Biochemist: The target is the thioredoxin-like protein AAED1 from Fusarium: MASACELSQEDDPLGPSNDTPPSIEELKAVEDIPVLDDKGVGRPFKSLYSGPESSGRVLVVFARHFLCGSCSKYTKFLSEEASPEKIAPSNTSIVIIGSGVPEVIKMYIEKTGCKHPVYVEPTGKLFEGLGMITTSVEGPAKDYASESTTYYFFQSLFNLIRGLLAGYPVTKVGKANQQGGEFMFEGGEEARMVTWCHRMRGSRDHTPTEKILKVIFPEN

The starting minibinder is: GPLSQEQKEAVEYMEEMLRQMKQNFEDKIAASEDEEEKERLREEFRGIRDFFYDNVIPFIEND

The two are predicted to dock like this:
């Protein structure tokens, strides 16, 4: 059954994903949108990948919402197999961005063990401006999310219950139908550009782990 | 007593998650050519929905 979990994007029921990198004009349209840290302190989106202290590549990973069980597995994978220590030799860093409120960032870090910086953009304008969609559709099985649909539903449900009991604003984690993506920022001194990206077509549709590791660790 | 705003919003969010789950099962059923598989999928979703409304929703509404 390994072959059923390795469907190519051209053959899966959702068709190909939109992986066209945003243009410089599209990036300029979103670069000043504030992203918020866990203390609610805002900074322009471009500060994550540009500026006088920026060098190298920044993989910006947009999570669907902070209760999503399959998204949590992806973030855990990135924290364990692409930790800051492991990716630094490739002149690469990772940043996670959610669509909820800053108050749920701590909840997400506690659940996932995330070792990468985590921010949120609560208006959703950054997601929309980079072409990420809203849909209720589930993507095909992926290596990081190989359990059943039922498993991830209950994982998300129990995440909500645990967060509610802990006093977090569990409904302010982002829209349940918000999809995410992955964007690699790199390039010249005057402007950064996206050289590779993937936009999710539905839930559990982050770039498979083997492929994202090749993006992070380009051979040769 | 009456539900707090937080409880109402939590129930609504969980119902949206269930709607997404229902759609996912409907998509799998539509893609299947195996009538036995289709019926297993229908039974599985009904079990999830029943558990949700019999146990999960009352837990939130009564706590």
């Amino acid at each position: 059954m390994a072959s059923a979990c390795e469907l190519s994007q051209e053959d899966d029921p959702l068709g190909p994903s939109n992986d066209t990198p945003p243009s410089i004009e599209e990036l300029k349209a979103v670069e000043d949108i504030p992203v918020l840290d866990d203390k609610g302190v805002g900074r322009p989106f471009k500060s994550l990948y540009s500026g006088p202290e920026s060098s190298g590549r920044v993989l910006v990973v947009f999570a669907r919402h902070f209760l999503c069980g399959s998204c949590s597995k992806y973030t855990k994978f990135l924290s364990e197999e692409a930790s800051p220590e492991k990716i630094a030799p490739s002149n690469t860093s990772i940043v996670i961005i959610g669509s909820g409120v800053p108050e749920v960032i701590k909840m997400y870090i506690e659940k996932t063990g995330c070792k990468h910086p985590v921010y949120v953009e609560p208006t959703g304008k950054l997601f929309e401006g980079l072409g990420m969609i809203t849909t209720s559709v589930e993507g095909p099985a992926k290596d990081y999310a190989s359990e059943s649909t039922t498993y991830y539903f209950f994982q998300s449900l129990f995440n909500l219950i645990r967060g509610l009991l802990a006093g977090y604003p569990v409904t302010k984690v982002g829209k349940a139908n918000q999809q995410g993506g992955e964007f690699m920022f790199e390039g010249g001194e005057e402007a950064r550009m996206v050289t590779w990206c993937h936009r999710m077509r539905g839930s559990r549709d982050h770039t498979p782990t083997e492929k994202i590791l090749k993006v992070i660790f380009p051979e040769n | 007593g009456p539900l707090s705003q937080e409880q109402k919003e939590a129930v609504e969010y969980m119902e949206e998650m269930l709607r997404q789950m229902k759609q996912n099962f409907e998509d799998k059923i539509a893609a299947s050519e195996d009538e036995e598989e289709k019926e297993r999928l229908r039974e599985e979703f009904r079990g999830i929905r029943d558990f949700f409304y019999d146990n999960v929703i009352p837990f939130i509404e009564n706590d």

Where do they meet?

Structural biologist: All structures and binding outcomes here are computed predictions, not assay results. The binder's two helices lie against a largely hydrophobic helical stretch of the target, from T149 to L165. Binder helix 1 also reaches target loops around L67, S136 and T171 to A176. Each trial modifies the best design so far, the reference, and is compared with it.

Biochemist: Which way does binding move in the first trial, E44K with I48K?

Structural biologist: Predicted binding deteriorates sharply. In binder helix 2, E44 hydrogen-bonds to target T150, and I48 rests against target T150, F153 and F154. The variant has no reliable placement. Burying a charge beside aromatic rings is a plausible cost, but neither change is isolated.

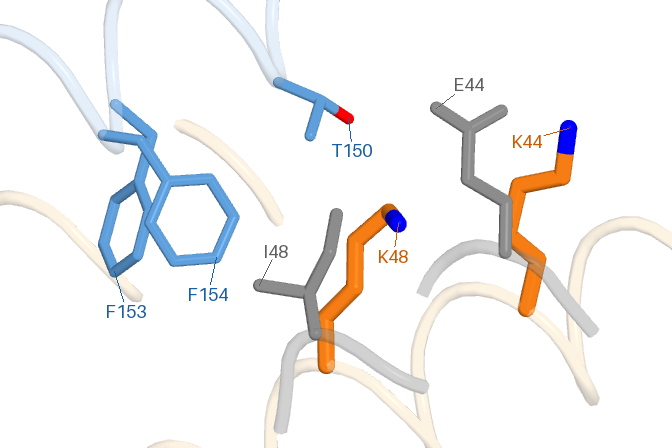
I48K and E44K near target T150, F153 and F154, with old side chains gray, new ones orange and target residues blue. These views use one predicted model apiece and draw its polar contacts as dashes; only those that persist from model to model count as bonds in the text.

Biochemist: Can I order A10Q with E44H without worrying about losing binding?

Structural biologist: No, binding is expected to drop steeply, and the pose is uncertain. Binder A10, in helix 1, grazes target L160 and T171, where glutamine may not fit. Histidine may also forfeit E44's hydrogen bond.

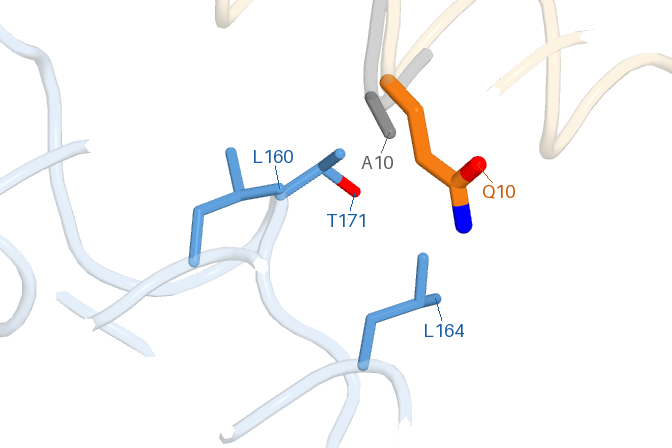
A10Q beside target L160, L164 and T171.

Biochemist: What happens to affinity with A10W and F59I?

Structural biologist: Predicted affinity falls a long way, again without a dependable pose. Binder F59, in helix 2, normally contacts target I161. Both larger replacements for A10 accompany losses, which suggests crowding, though each comes with another change.

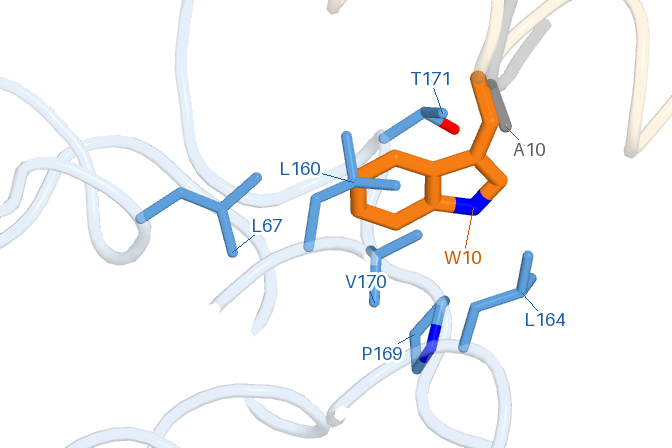
A10W laid onto the reference pose, near target L160, L164 and T171.

Biochemist: In which direction do F51R and V56D take binding?

Structural biologist: Modelled binding deteriorates. These helix 2 residues cover target F154 and L157, respectively. The variant cannot be placed with confidence, but charged groups probably make poor partners for that oily surface.

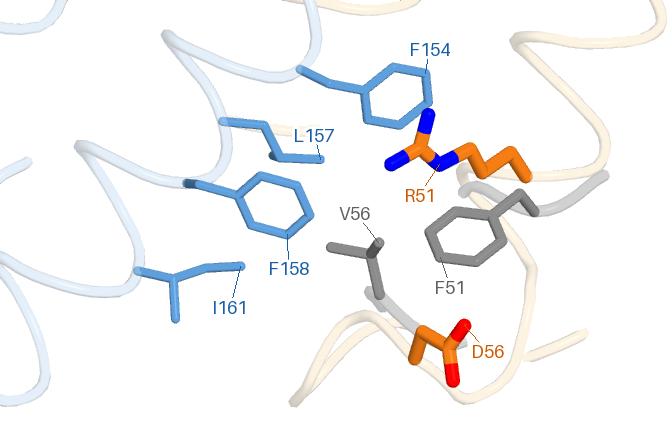
F51R and V56D facing target F154, L157, F158 and I161.

Biochemist: Is M14A with D63A safe to order?

Structural biologist: Yes, binding is predicted to improve, and this becomes the reference. Shrinking M14 in helix 1 leaves only glancing contact with target L157 and L160. At the binder's tail, D63 has no stable partner, whereas A63 meets target L164 and L165. Binder M17, F52 and I60 also gain contacts. Removing a charge beside leucines may help, as may freeing room for neighbours.

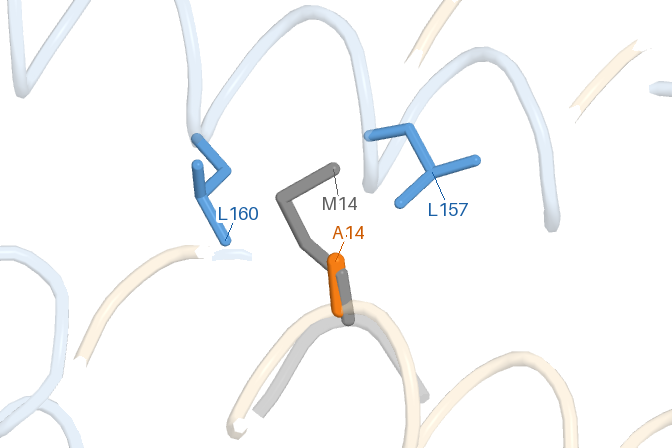
M14A beside target L157 and L160.

Biochemist: How does affinity respond to Y13F with L18Y?

Structural biologist: Computed affinity holds about steady, so the reference stays. In helix 1, F13 loses tyrosine's hydrogen bond to the target G174 backbone and trades target T171 for H65, but keeps its other partners. Binder Y18 touches target F153, as leucine does. The ring at position 13 may matter more than its hydroxyl.

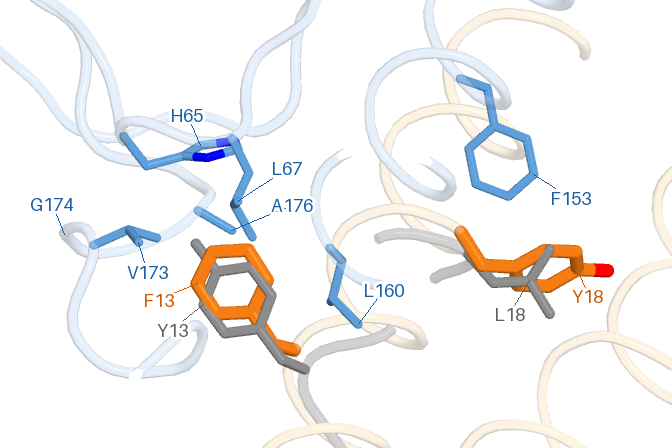
Y13F and L18Y with target H65, L67, F153 and G174.

Biochemist: Which way does binding go with M21K and V56I?

Structural biologist: Predicted binding improves greatly, and both changes carry forward. In helix 1, M21 lies against target T149, T150 and F153. Lysine keeps the F153 contact, hydrogen-bonds to T149 and forms a salt bridge with target E138, so its hydrocarbon stem and charged tip seem suited to this boundary. The larger binder I56 extends beyond target L157 to F154, F158 and I161. Either change could supply much of the gain.

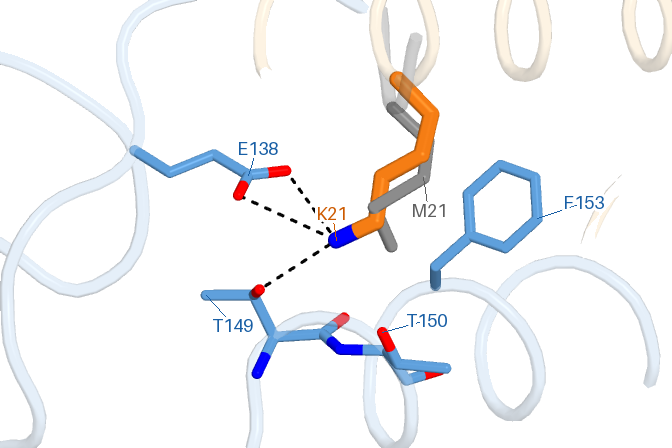
M21K among target E138, T149, T150 and F153.

Biochemist: Can I order Q20S with A63W and keep binding?

Structural biologist: No, expect a large predicted drop. In helix 1, Q20 spans target S136, A176 and N177, while the short serine only skims S136 and N177. Binder W63 has the same leucine partners as alanine. Lost reach or excess bulk could be responsible.

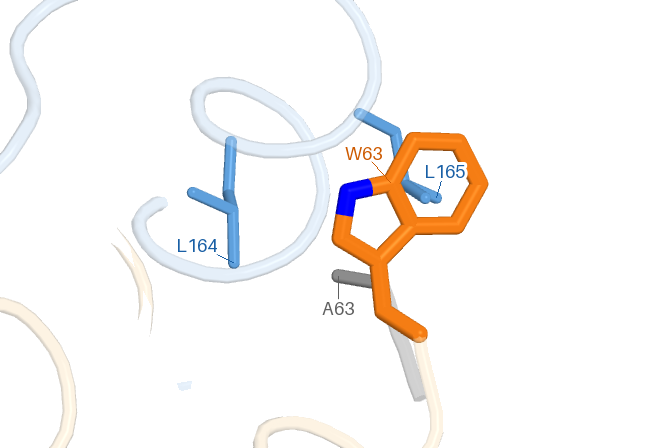
A63W beside target L164 and L165.

Biochemist: What do M17F and Q20M do to affinity?

Structural biologist: Modelled affinity stays about level, so neither is retained. In helix 1, M17 contacts target F153, S156 and L157. Phenylalanine exchanges S156 for target H65, L67 and A176, while binder Y13 loses target L160. Binder M20 keeps glutamine's partners. The ring's wider reach brings no evident net benefit in this pair.

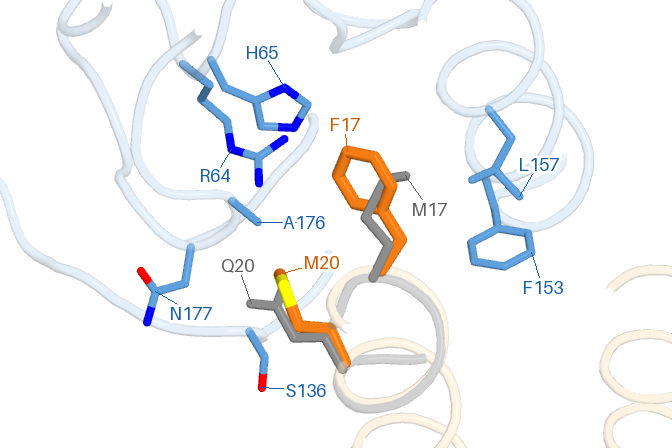
M17F and Q20M with target H65, S136, F153, L157 and A176.

Biochemist: What is the direction for Y13M with L18I?

Structural biologist: Computed binding deteriorates severely. Binder M13 keeps only target L67 and T171 and loses tyrosine's hydrogen bonding to the backbone. Binder I18 still meets target F153, but binder M17 and Q20 shed contacts. I infer that the ring helps seat helix 1 against the target loops.

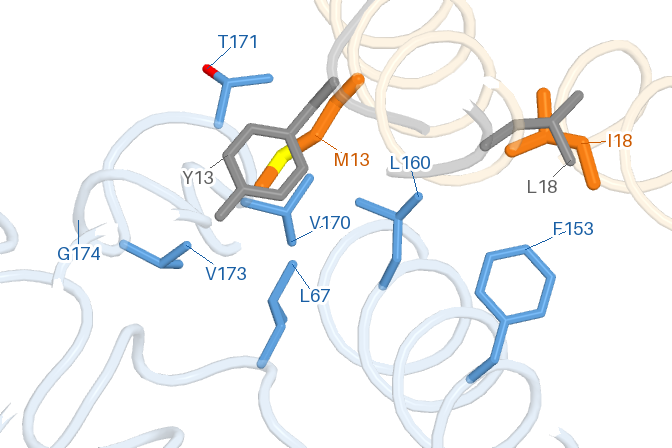
Y13M and L18I with target L67, F153, L160, T171 and G174.

Biochemist: Could I order E6L with I48R without sacrificing binding?

Structural biologist: No, binding is predicted to drop heavily, with no trustworthy pose. Binder E6, early in helix 1, only brushes target L164. Arginine, like lysine earlier, puts a charge where I48 meets the target's phenylalanines, making it the likelier cause.

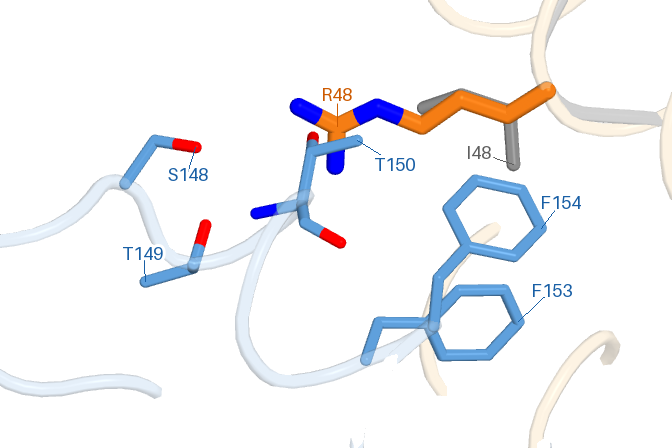
I48R laid onto the reference pose, near target T150, F153 and F154.

Biochemist: What happens to affinity when M17F comes with A63H?

Structural biologist: Predicted affinity falls. Binder F17 again reaches target H65, L67 and A176, but H63 keeps only L165 of its target leucines. Binder E9 loses target T171, and binder Q20 loses target N177. The more polar tail may be at fault, though F17 could contribute.

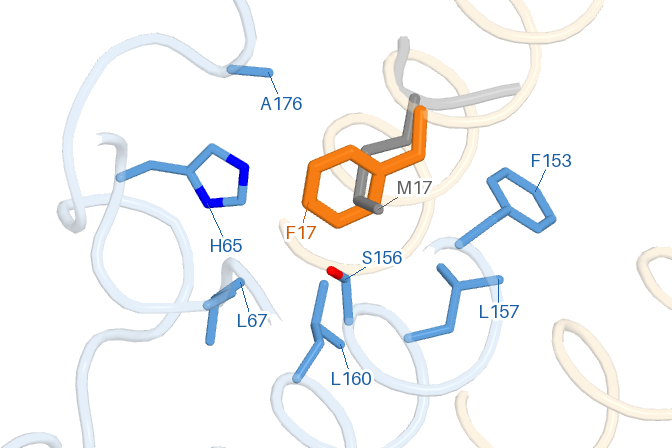
M17F among target H65, L67, F153, L157 and A176.

Biochemist: How does binding shift with Q20M and F59A?

Structural biologist: Modelled binding improves, making this the reference. Binder M20 retains target S136, A176 and N177, and A59 still touches target I161. Binder K21 even loses its hydrogen bond to the target T149 backbone, so the contacts do not explain the gain.

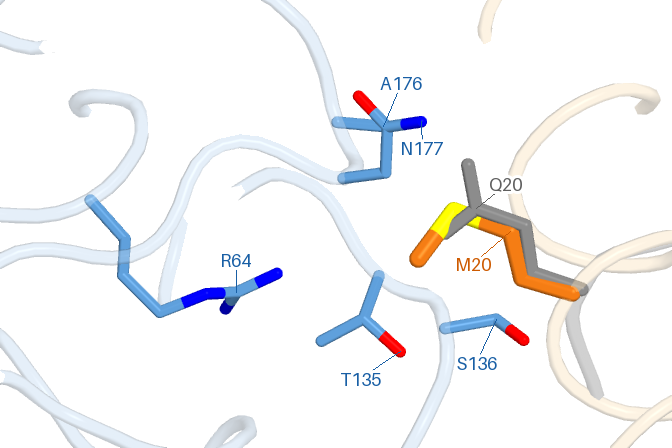
Q20M beside target S136, A176 and N177.

Biochemist: Would binding survive if I order Y13I with M17L?

Structural biologist: Binding is expected to drop. Binder I13 keeps only target L160 and T171, with no hydrogen bond to G174, and binder L17 keeps only target F153. These branched side chains seem to fill the site less well, despite new hydrogen bonds from binder K21 and N24.

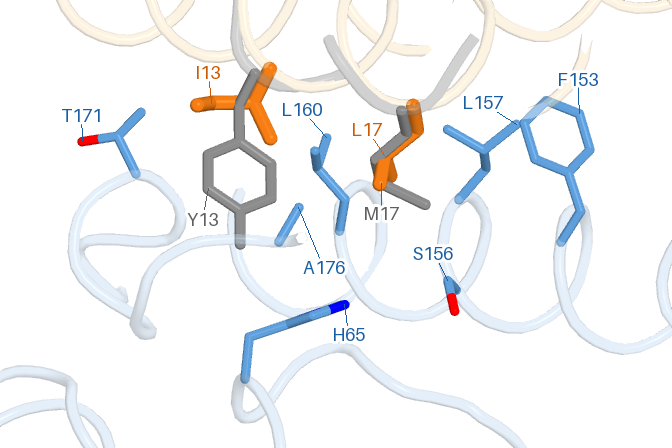
Y13I and M17L with target F153, L157, L160, T171 and A176.

Biochemist: Where does affinity go with L18F and N24V?

Structural biologist: Predicted affinity holds roughly steady, and the reference stands. Binder F18 keeps target F153, though binder M17 loses it. In helix 1, V24 stays against target E138 but lacks asparagine's hydrogen bond to the target S136 backbone, which may be dispensable.

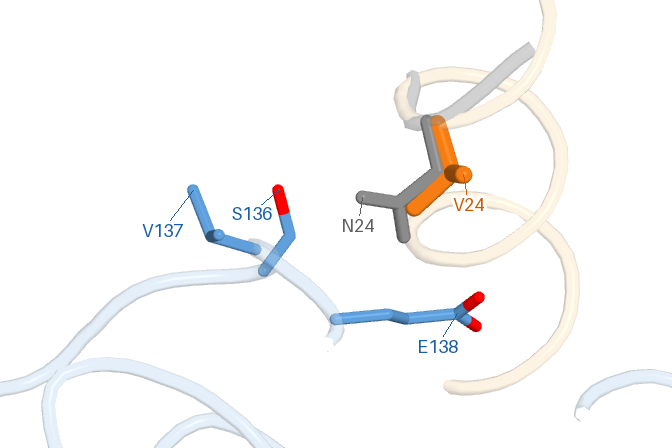
N24V beside target S136, V137 and E138.

Biochemist: Does binding move either way with E16K and Q23E?

Structural biologist: There is no clear predicted shift, so neither carries forward. Both sit in helix 1. Position 16 remains at the fringe near target A176, while E23 turns a faint contact with target S136 into a hydrogen bond. Competition from water may limit that bond's value.

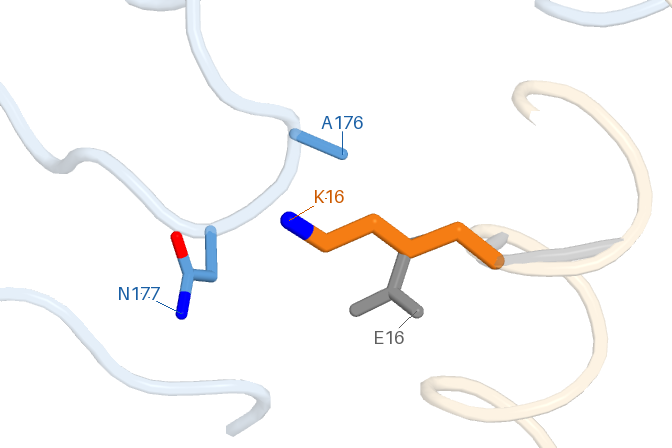
E16K near target A176 and N177.

Biochemist: Can I safely order N24R with F51V?

Structural biologist: Yes, binding is expected to hold steady, leaving the reference in place. Binder R24 loses the bond to target S136 and touches E138 without a salt bridge. Binder V51 still covers target F154, suggesting that a smaller hydrophobic group suffices.

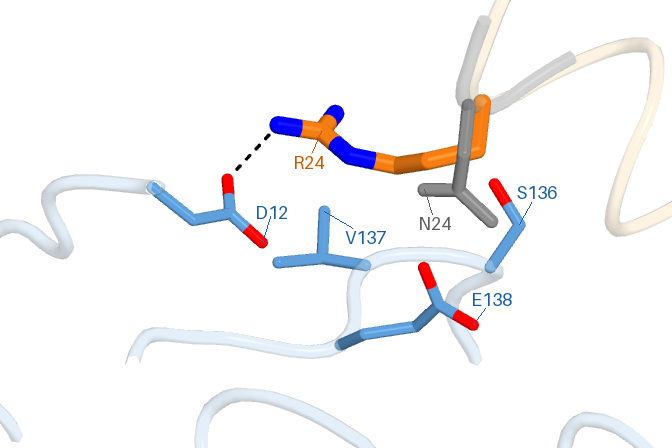
N24R with target D12, S136, V137 and E138.

Biochemist: Which design comes out best overall?

Structural biologist: The one carrying M14A, Q20M, M21K, V56I, F59A and D63A. It is predicted to bind far better than the start, with a confidently modelled interface: GPLSQEQKEAVEYAEEMLRMKKQNFEDKIAASEDEEEKERLREEFRGIRDFFYDNIIPAIENA

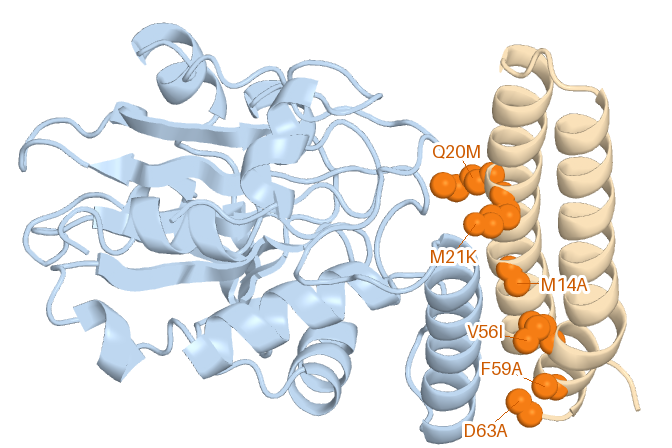
The final complex, with the target pale blue, the binder pale orange and side chains that differ from the start as orange spheres.

Biochemist: So what does this target want from a binder?

Structural biologist: The changes come in pairs, so single-position preferences are inferences. On binder helix 1, the predictions favor an aromatic ring at 13 against the target loops, methionine at 17, a long side chain at 20, and lysine at 21 reaching target E138 and T149. On helix 2, they favor hydrophobic residues at 48, 51 and 56, covering the target surface from F153 to I161. Alanine suits binder positions 10, 14, 59 and 63, while 16, 18, 23 and 24 appear more tolerant.

The predictions argue against charge at binder positions 48, 51 or 56, bulk at 10 or 63, and loss of the ring at 13. They also favor keeping binder E44, since both replacements accompany large predicted losses.